Designing a nanobody against protein translation factor SUI1 homolog

The target is protein translation factor SUI1 homolog: MPEVCPICGLPKELCICKTIAKEEAKIRVYLEKRTYGKMVTIVDGIEEKANPKDLAKKLKTKLACGGTYKNGRIELRGDHKRKLKKLLIDAGFPEEKIEVE

The starting nanobody, numbered sequentially rather than by an antibody scheme: DVQLVESGGGLVQAGGSLRLSCAASGFFFFFFYMYWGRQAPGKGREWVSGIDTNSDTTYYADSVKGRFTISRDNAKNTLYLQMNNLKPEDTALYYCARISSYYTGPPYWGQGTQVTVSS

The two are predicted to dock like this:
Amino acid sequence: MPEVCPICGLPKELCICKTIAKEEAKIRVYLEKRTYGKMVTIVDGIEEKANPKDLAKKLKTKLACGGTYKNGRIELRGDHKRKLKKLLIDAGFPEEKIEVE
Amino acid sequence: DVQLVESGGGLVQAGGSLRLSCAASGFFFFFFYMYWGRQAPGKGREWVSGIDTNSDTTYYADSVKGRFTISRDNAKNTLYLQMNNLKPEDTALYYCARISSYYTGPPYWGQGTQVTVSS
Repeated sequence: MPEVCPICGLPKELCICKTIAKEEAKIRVYLEKRTYGKMVTIVDGIEEKANPKDLAKKLKTKLACGGTYKNGRIELRGDHKRKLKKLLIDAGFPEEKIEVE
Repeated sequence: DVQLVESGGGLVQAGGSLRLSCAASGFFFFFFYMYWGRQAPGKGREWVSGIDTNSDTTYYADSVKGRFTISRDNAKNTLYLQMNNLKPEDTALYYCARISSYYTGPPYWGQGTQVTVSS
């Protein structure tokens, strides 16, 4: 019997469930004010195993903005708070796990 | 609304070919790993093939290697399975599935398309 993940149903060698399986933390979306009144939208709570650098890259493309992943957080230049919840839902995150502050 | 709609199944003689399609809507297709599974009568569902978000890595069950080719077109939000040299044991209901590359959860499965391979 090939081993499959009981949560996602993929073969164990392809399974990504471990990326956030043990975390109950919410995904937090909020703004930080930077120099000269510039706003940065923060997405916090995404585990390293969920490849947040790649998610940041895809979010930057969808939002046509600058940004990076550093200090455990995705940083997106500008005020994208209003749009981020929908984008994360469309990326597969459950709505109940997303907290826009 | 998330939808996965499979098509391209049918009746084909052994040795023939079929190309399955899976049209995706209601989500960012580019963000998801995509998979084909199948379920033969009286058997559990088995994984057939998978592909990452940008087609860099593909996976095939041993029973289909060399005969089936998975591909995706991110511009058309469509997943494909080219099935060549079909055998009676390939007879099954074929499903596509998506799994987020960023959040662990159960796969979302389509309704399936029937493939029947006659001797």

All structures and binding outcomes here are predictions, and none has been checked by experiment.

1. What does F28L do in the binder's CDR1 loop? With F28, the model cannot place the nanobody reliably on the target. Result: The mutant is more likely to bind, by the model, and becomes the best design so far. L28 rests against target K62, L87, D90 and A91, and its backbone hydrogen-bonds to that of D90. Leucine probably fits this patch more easily than an aromatic ring.

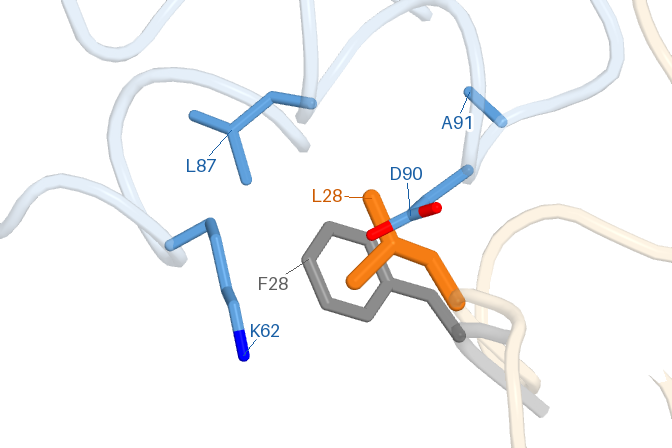
F28L beside target K62, L87, D90 and A91, with the old side chain gray, the new one orange and target residues blue. These views use one predicted model apiece and draw its polar contacts as dashes; the description keeps to bonds found in a majority of the models.

2. What happens with F32S, further along CDR1? F32 lies against target A91 and G92. Result: Predicted affinity falls sharply, and the model no longer settles on a binding position. These small target residues probably offer a flat surface that a ring can cover and serine cannot.

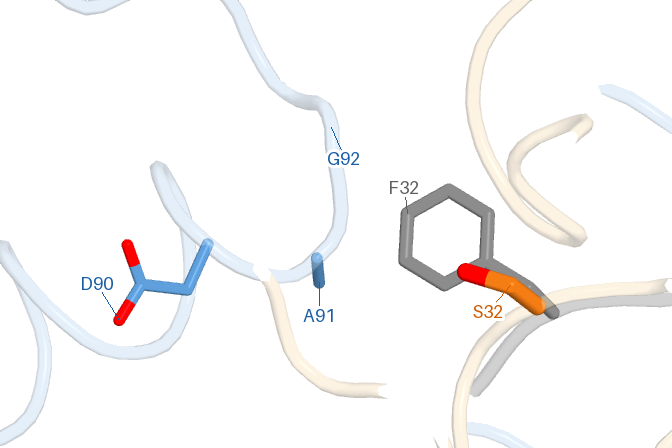
F32S near target D90, A91 and G92.

3. How does T104P in CDR3 fare? T104 touches target C17 and I20. Result: The modelled interface improves, and the substitution is kept. P104 meets target I16 and C17, although binder Y35 loses target L14 and binder Y103 loses target E23. Proline restricts the backbone, which may hold the loop in a suitable shape.

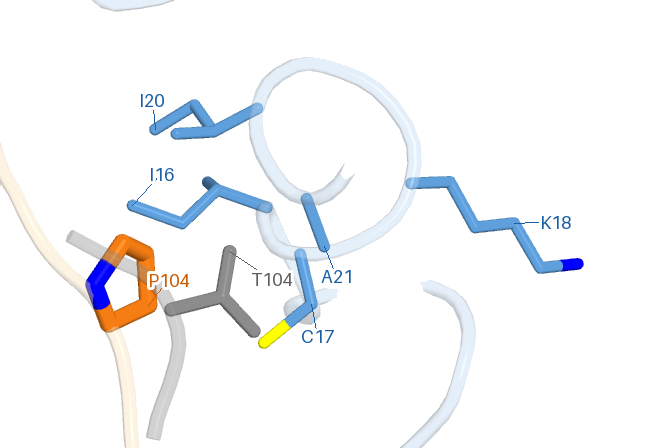
T104P with target I16, C17 and I20.

4. What about L28K together with P104F? L28 occupies the patch around target L87 and A91, while P104 touches target I16 and C17. Result: This mutant is expected to be a weaker binder. K28 touches only target D90, F104 reaches target I7, C17 and I20, and binder F31 leaves target L55 and L59. Lost hydrophobic contact in CDR1 may matter, but either substitution could be responsible.

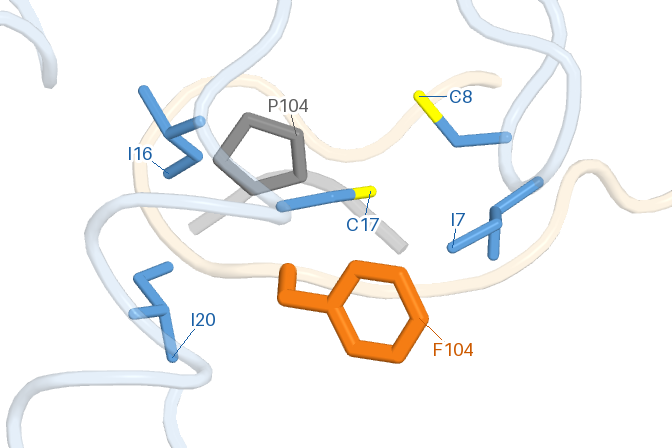
P104F among target I7, C17 and I20.

5. What does P104I change? Proline sits against target I16 and C17. Result: The modelled interaction gets weaker. I104 keeps both partners and adds target I20, and binder Y35 regains target L14. The contacts do not explain the decline, which hints that proline's value lies in its backbone.

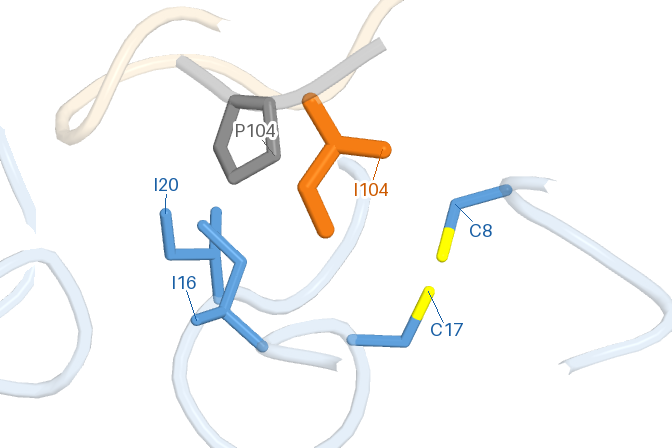
P104I next to target I16, C17 and I20.

6. How does the neighboring substitution G105R play out? G105 only grazes target I7 and C8. Result: Predicted affinity falls. R105 makes contact with target P94, but the loop may need glycine's small size or backbone freedom more than that contact.

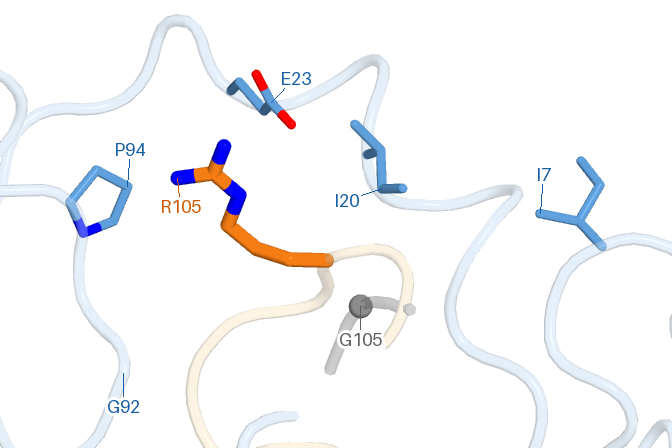
G105R with target I7, G92 and P94.

7. What follows from P104S? Serine replaces the ring that meets target I16 and C17. Result: The modelled interface deteriorates. S104 retains only C17, and binder L28 loses target A91. A more flexible loop is a plausible cause.

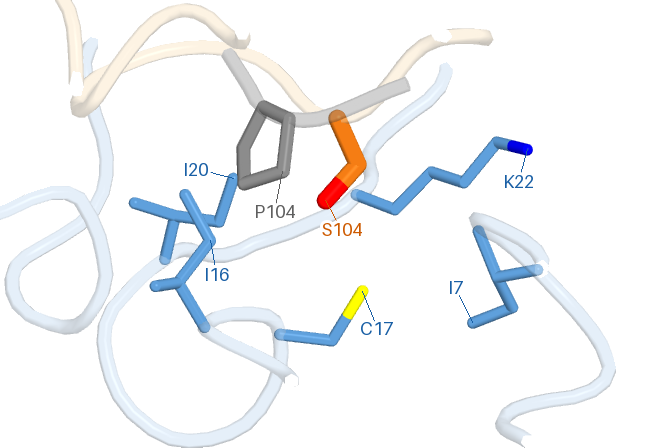
P104S beside target I16, C17 and I20.

8. How do L28N and G105W behave together? L28 contacts target K62, L87, D90 and A91, and G105 skims target I7 and C8. Result: By the model, the mutant is much less likely to bind. N28 keeps only D90, without the backbone hydrogen bond. W105 touches target P94 and hydrogen-bonds to the backbone of target G92. Binder F31 again leaves target L55 and L59, suggesting that a polar residue at 28 unsettles CDR1, though neither substitution is tested alone.

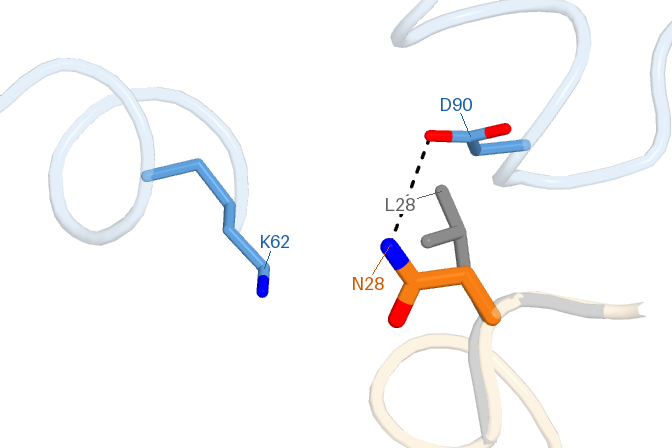
L28N near target K62 and D90, with the old binder laid onto the new pose.

9. What comes of pairing Y35L with P104E? Y35 touches target L10, and P104 touches target I16 and C17. Result: The modelled interaction gets far weaker. L35 still reaches L10, but E104 only brushes target I20 and A21. Binder S100 loses its hydrogen bond to target A91, and binder Y102 its close contact with target K58. Glutamate may suit this nonpolar spot poorly, although Y35L could contribute.

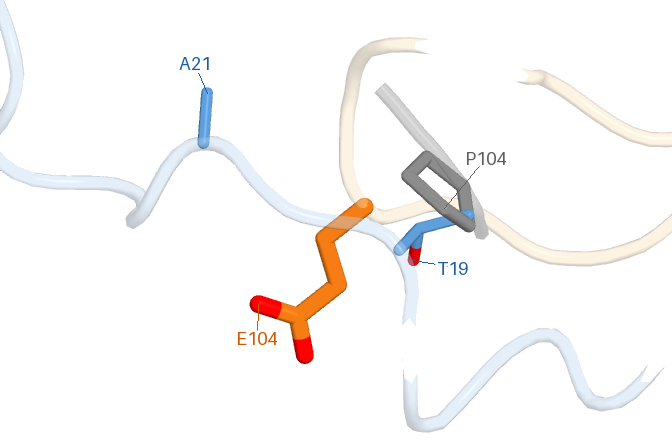
P104E near target T19 and A21, with the old binder superposed on the new pose.

10. What is the effect of T53E in CDR2? T53 hydrogen-bonds to target K58. Result: Predicted affinity is about unchanged, and threonine stays. E53 forms a salt bridge with K58 but also approaches negatively charged target D54, so attraction and repulsion may cancel.

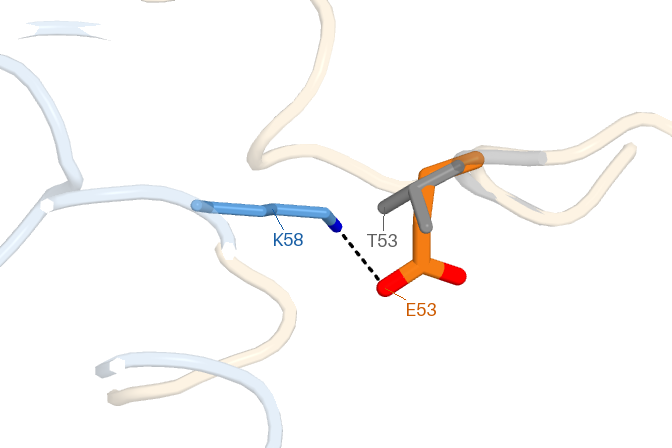
T53E beside target K58.

11. How does L28Y compare? Leucine touches target K62, L87, D90 and A91. Result: A weaker binder is expected. Y28 keeps K62 and D90 but gives up L87, A91 and the backbone hydrogen bond. The ring is probably too bulky to settle where leucine does.

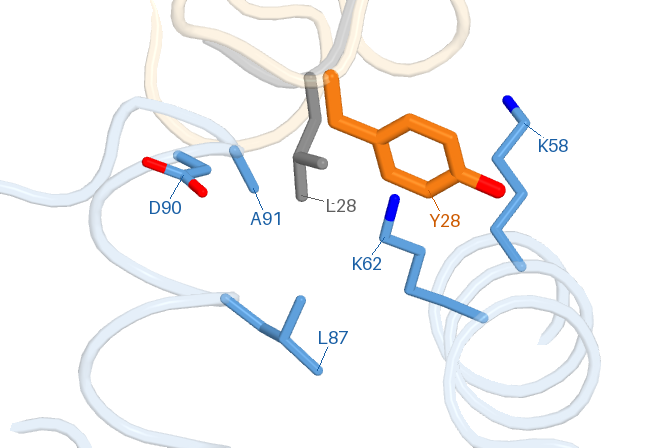
L28Y with target K62, L87, D90 and A91.

12. What does F31W do? F31 nestles among target L55, K58, L59 and A91. Result: The model makes binding less likely. W31 keeps the same partners, but binder L28 loses target L87 and A91 and its hydrogen bond to target D90. The larger ring appears to fit at its neighbor's expense.

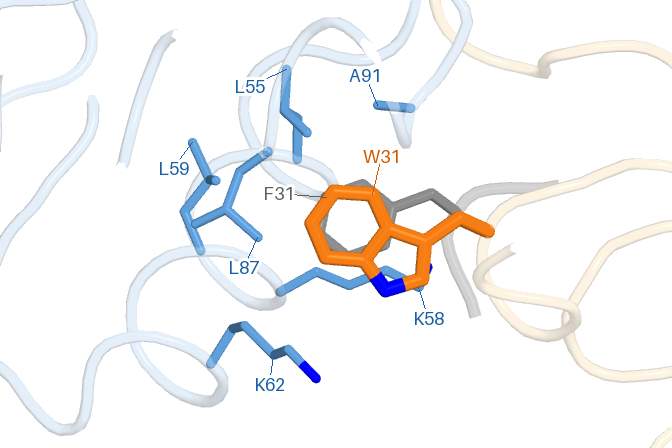
F31W among target L55, K58, L59 and A91.

13. Where does P104N lead? The proline being replaced contacts target I16 and C17. Result: The modelled interface deteriorates severely. N104 touches target C17 and I20 but misses I16. Losing both rigidity and nonpolar surface is a likely cause, though the contacts do not explain why the drop is so large.

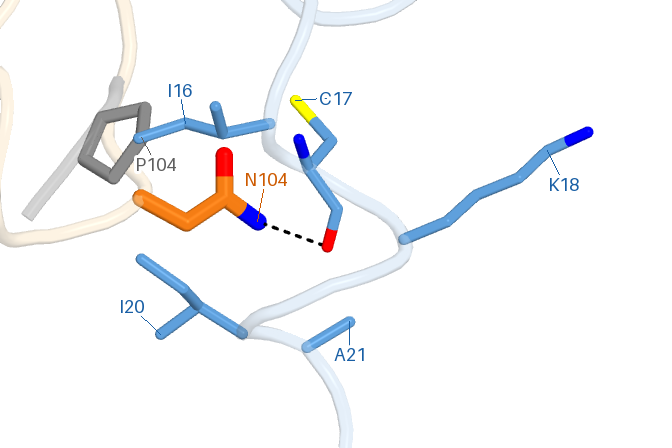
P104N near target I16, C17 and I20.

14. What if L28F is combined with Y103A? L28 sits on the patch around target A91, and Y103 covers target F93 and P94. Result: Predicted affinity falls steeply. F28 lacks the A91 contact and the backbone hydrogen bond to target D90, while A103 reaches only F93. The first mutant suggests that phenylalanine at 28 carries a cost, but the share due to Y103A is unknown.

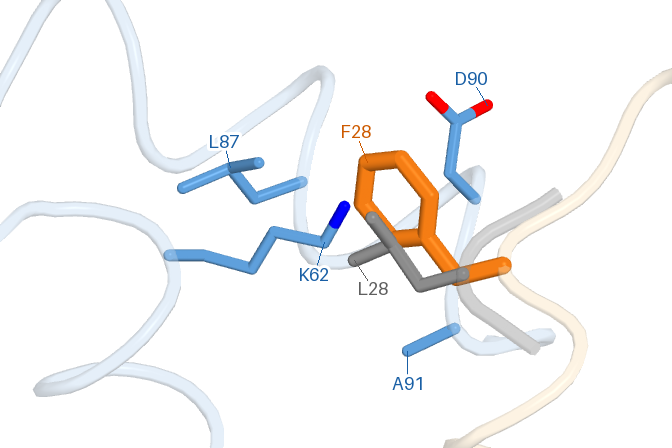
L28F beside target K62, L87, D90 and A91.

15. How does F30D fare in CDR1? F30 leans against target K58. Result: The modelled interaction gets stronger, making this the best design so far. D30 forms a salt bridge with target K62 and a backbone hydrogen bond to K58, and binder F31 now touches K62 too. A negative charge probably complements these lysines better than a nonpolar ring.

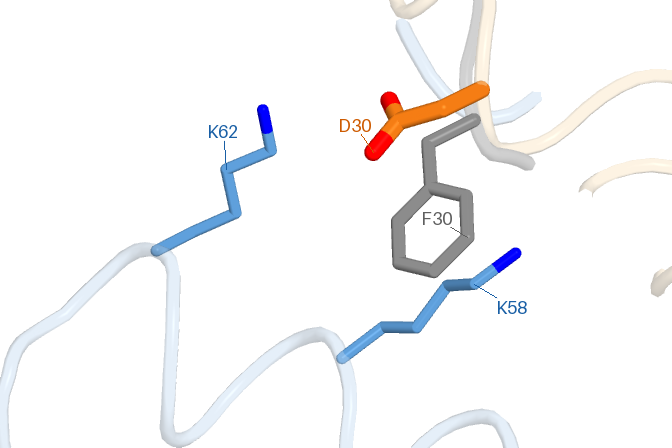
F30D with target K58 and K62.

16. What do T53S and I99V do together? T53 hydrogen-bonds to target K58, and I99 in CDR3 touches target C8 and I16. Result: Predicted affinity rises, and both are carried forward. S53 preserves the hydrogen bond, while V99 meets target C8 and L10. Binder Y33 moves from target I16 to L10 and P11, and binder Y35 from target L10 to G9. Smaller side chains may let the surfaces settle together, but neither substitution can be credited alone.

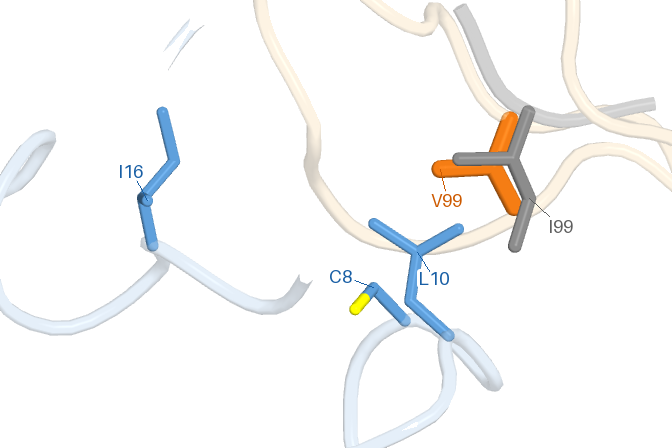
I99V among target C8, L10 and I16.

17. What happens with Y35V? Y35 now lies against target G9. Result: The mutant is expected to bind more weakly. V35 makes no lasting target contact, binder D30 and S100 lose their hydrogen bonds to target K58 and A91, and binder D62 loses close contact with target M1. Valine seems too short to span the gap.

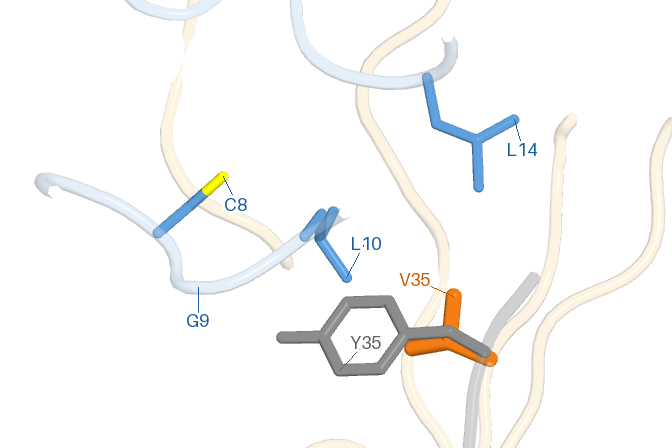
Y35V near target C8, G9 and L10.

18. How does F32S behave alongside Y33L? F32 covers target A91 and G92, and Y33 touches target L10 and P11. Result: The modelled interface deteriorates greatly. S32 has no stable partner, L33 shifts to target I16, and binder W47 loses target P2 and V4. F32S was very costly alone in an earlier design, so it probably explains much of this.

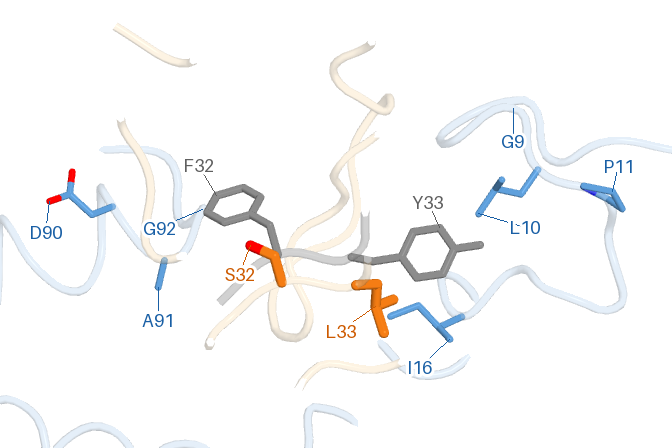
Y33L and F32S with target L10, P11, I16, A91 and G92.

The best design overall carries F28L, F30D, T53S, I99V and T104P. It has a confidently modelled interface and is predicted to be a far stronger binder than the starting nanobody.

Its sequence: DVQLVESGGGLVQAGGSLRLSCAASGFLFDFFYMYWGRQAPGKGREWVSGIDSNSDTTYYADSVKGRFTISRDNAKNTLYLQMNNLKPEDTALYYCARVSSYYPGPPYWGQGTQVTVSS

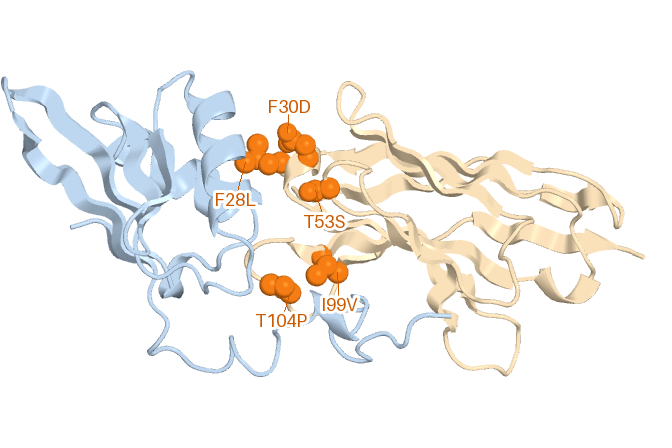
The final complex, with the target pale blue, the binder pale orange and side chains that differ from the start shown as orange spheres.

The predictions favor a CDR1 that fits closely against the target's helices. That means leucine at 28 against target L87, D90 and A91, phenylalanine at 31 against target L55 and L59, and phenylalanine at 32 over target A91 and G92. The nearby lysines suit polar partners: aspartate at 30 for target K62, and a small hydrogen-bonding residue at 53 for target K58.

Around target residues 7 to 16, the favored design uses tyrosines at 33 and 35, valine at 99, proline at 104 and glycine at 105. Binder Y102 and Y103 add aromatic contact around target F93.

The predictions argue against larger rings at 28 or 31, small side chains at 32 or 35, arginine at 105 and every tested replacement for proline at 104. Polar residues at 28 also look unfavorable, though they appear only in double mutants. A new contact alone is a poor guide, since the modelled interface can weaken even as a side chain touches more of the target.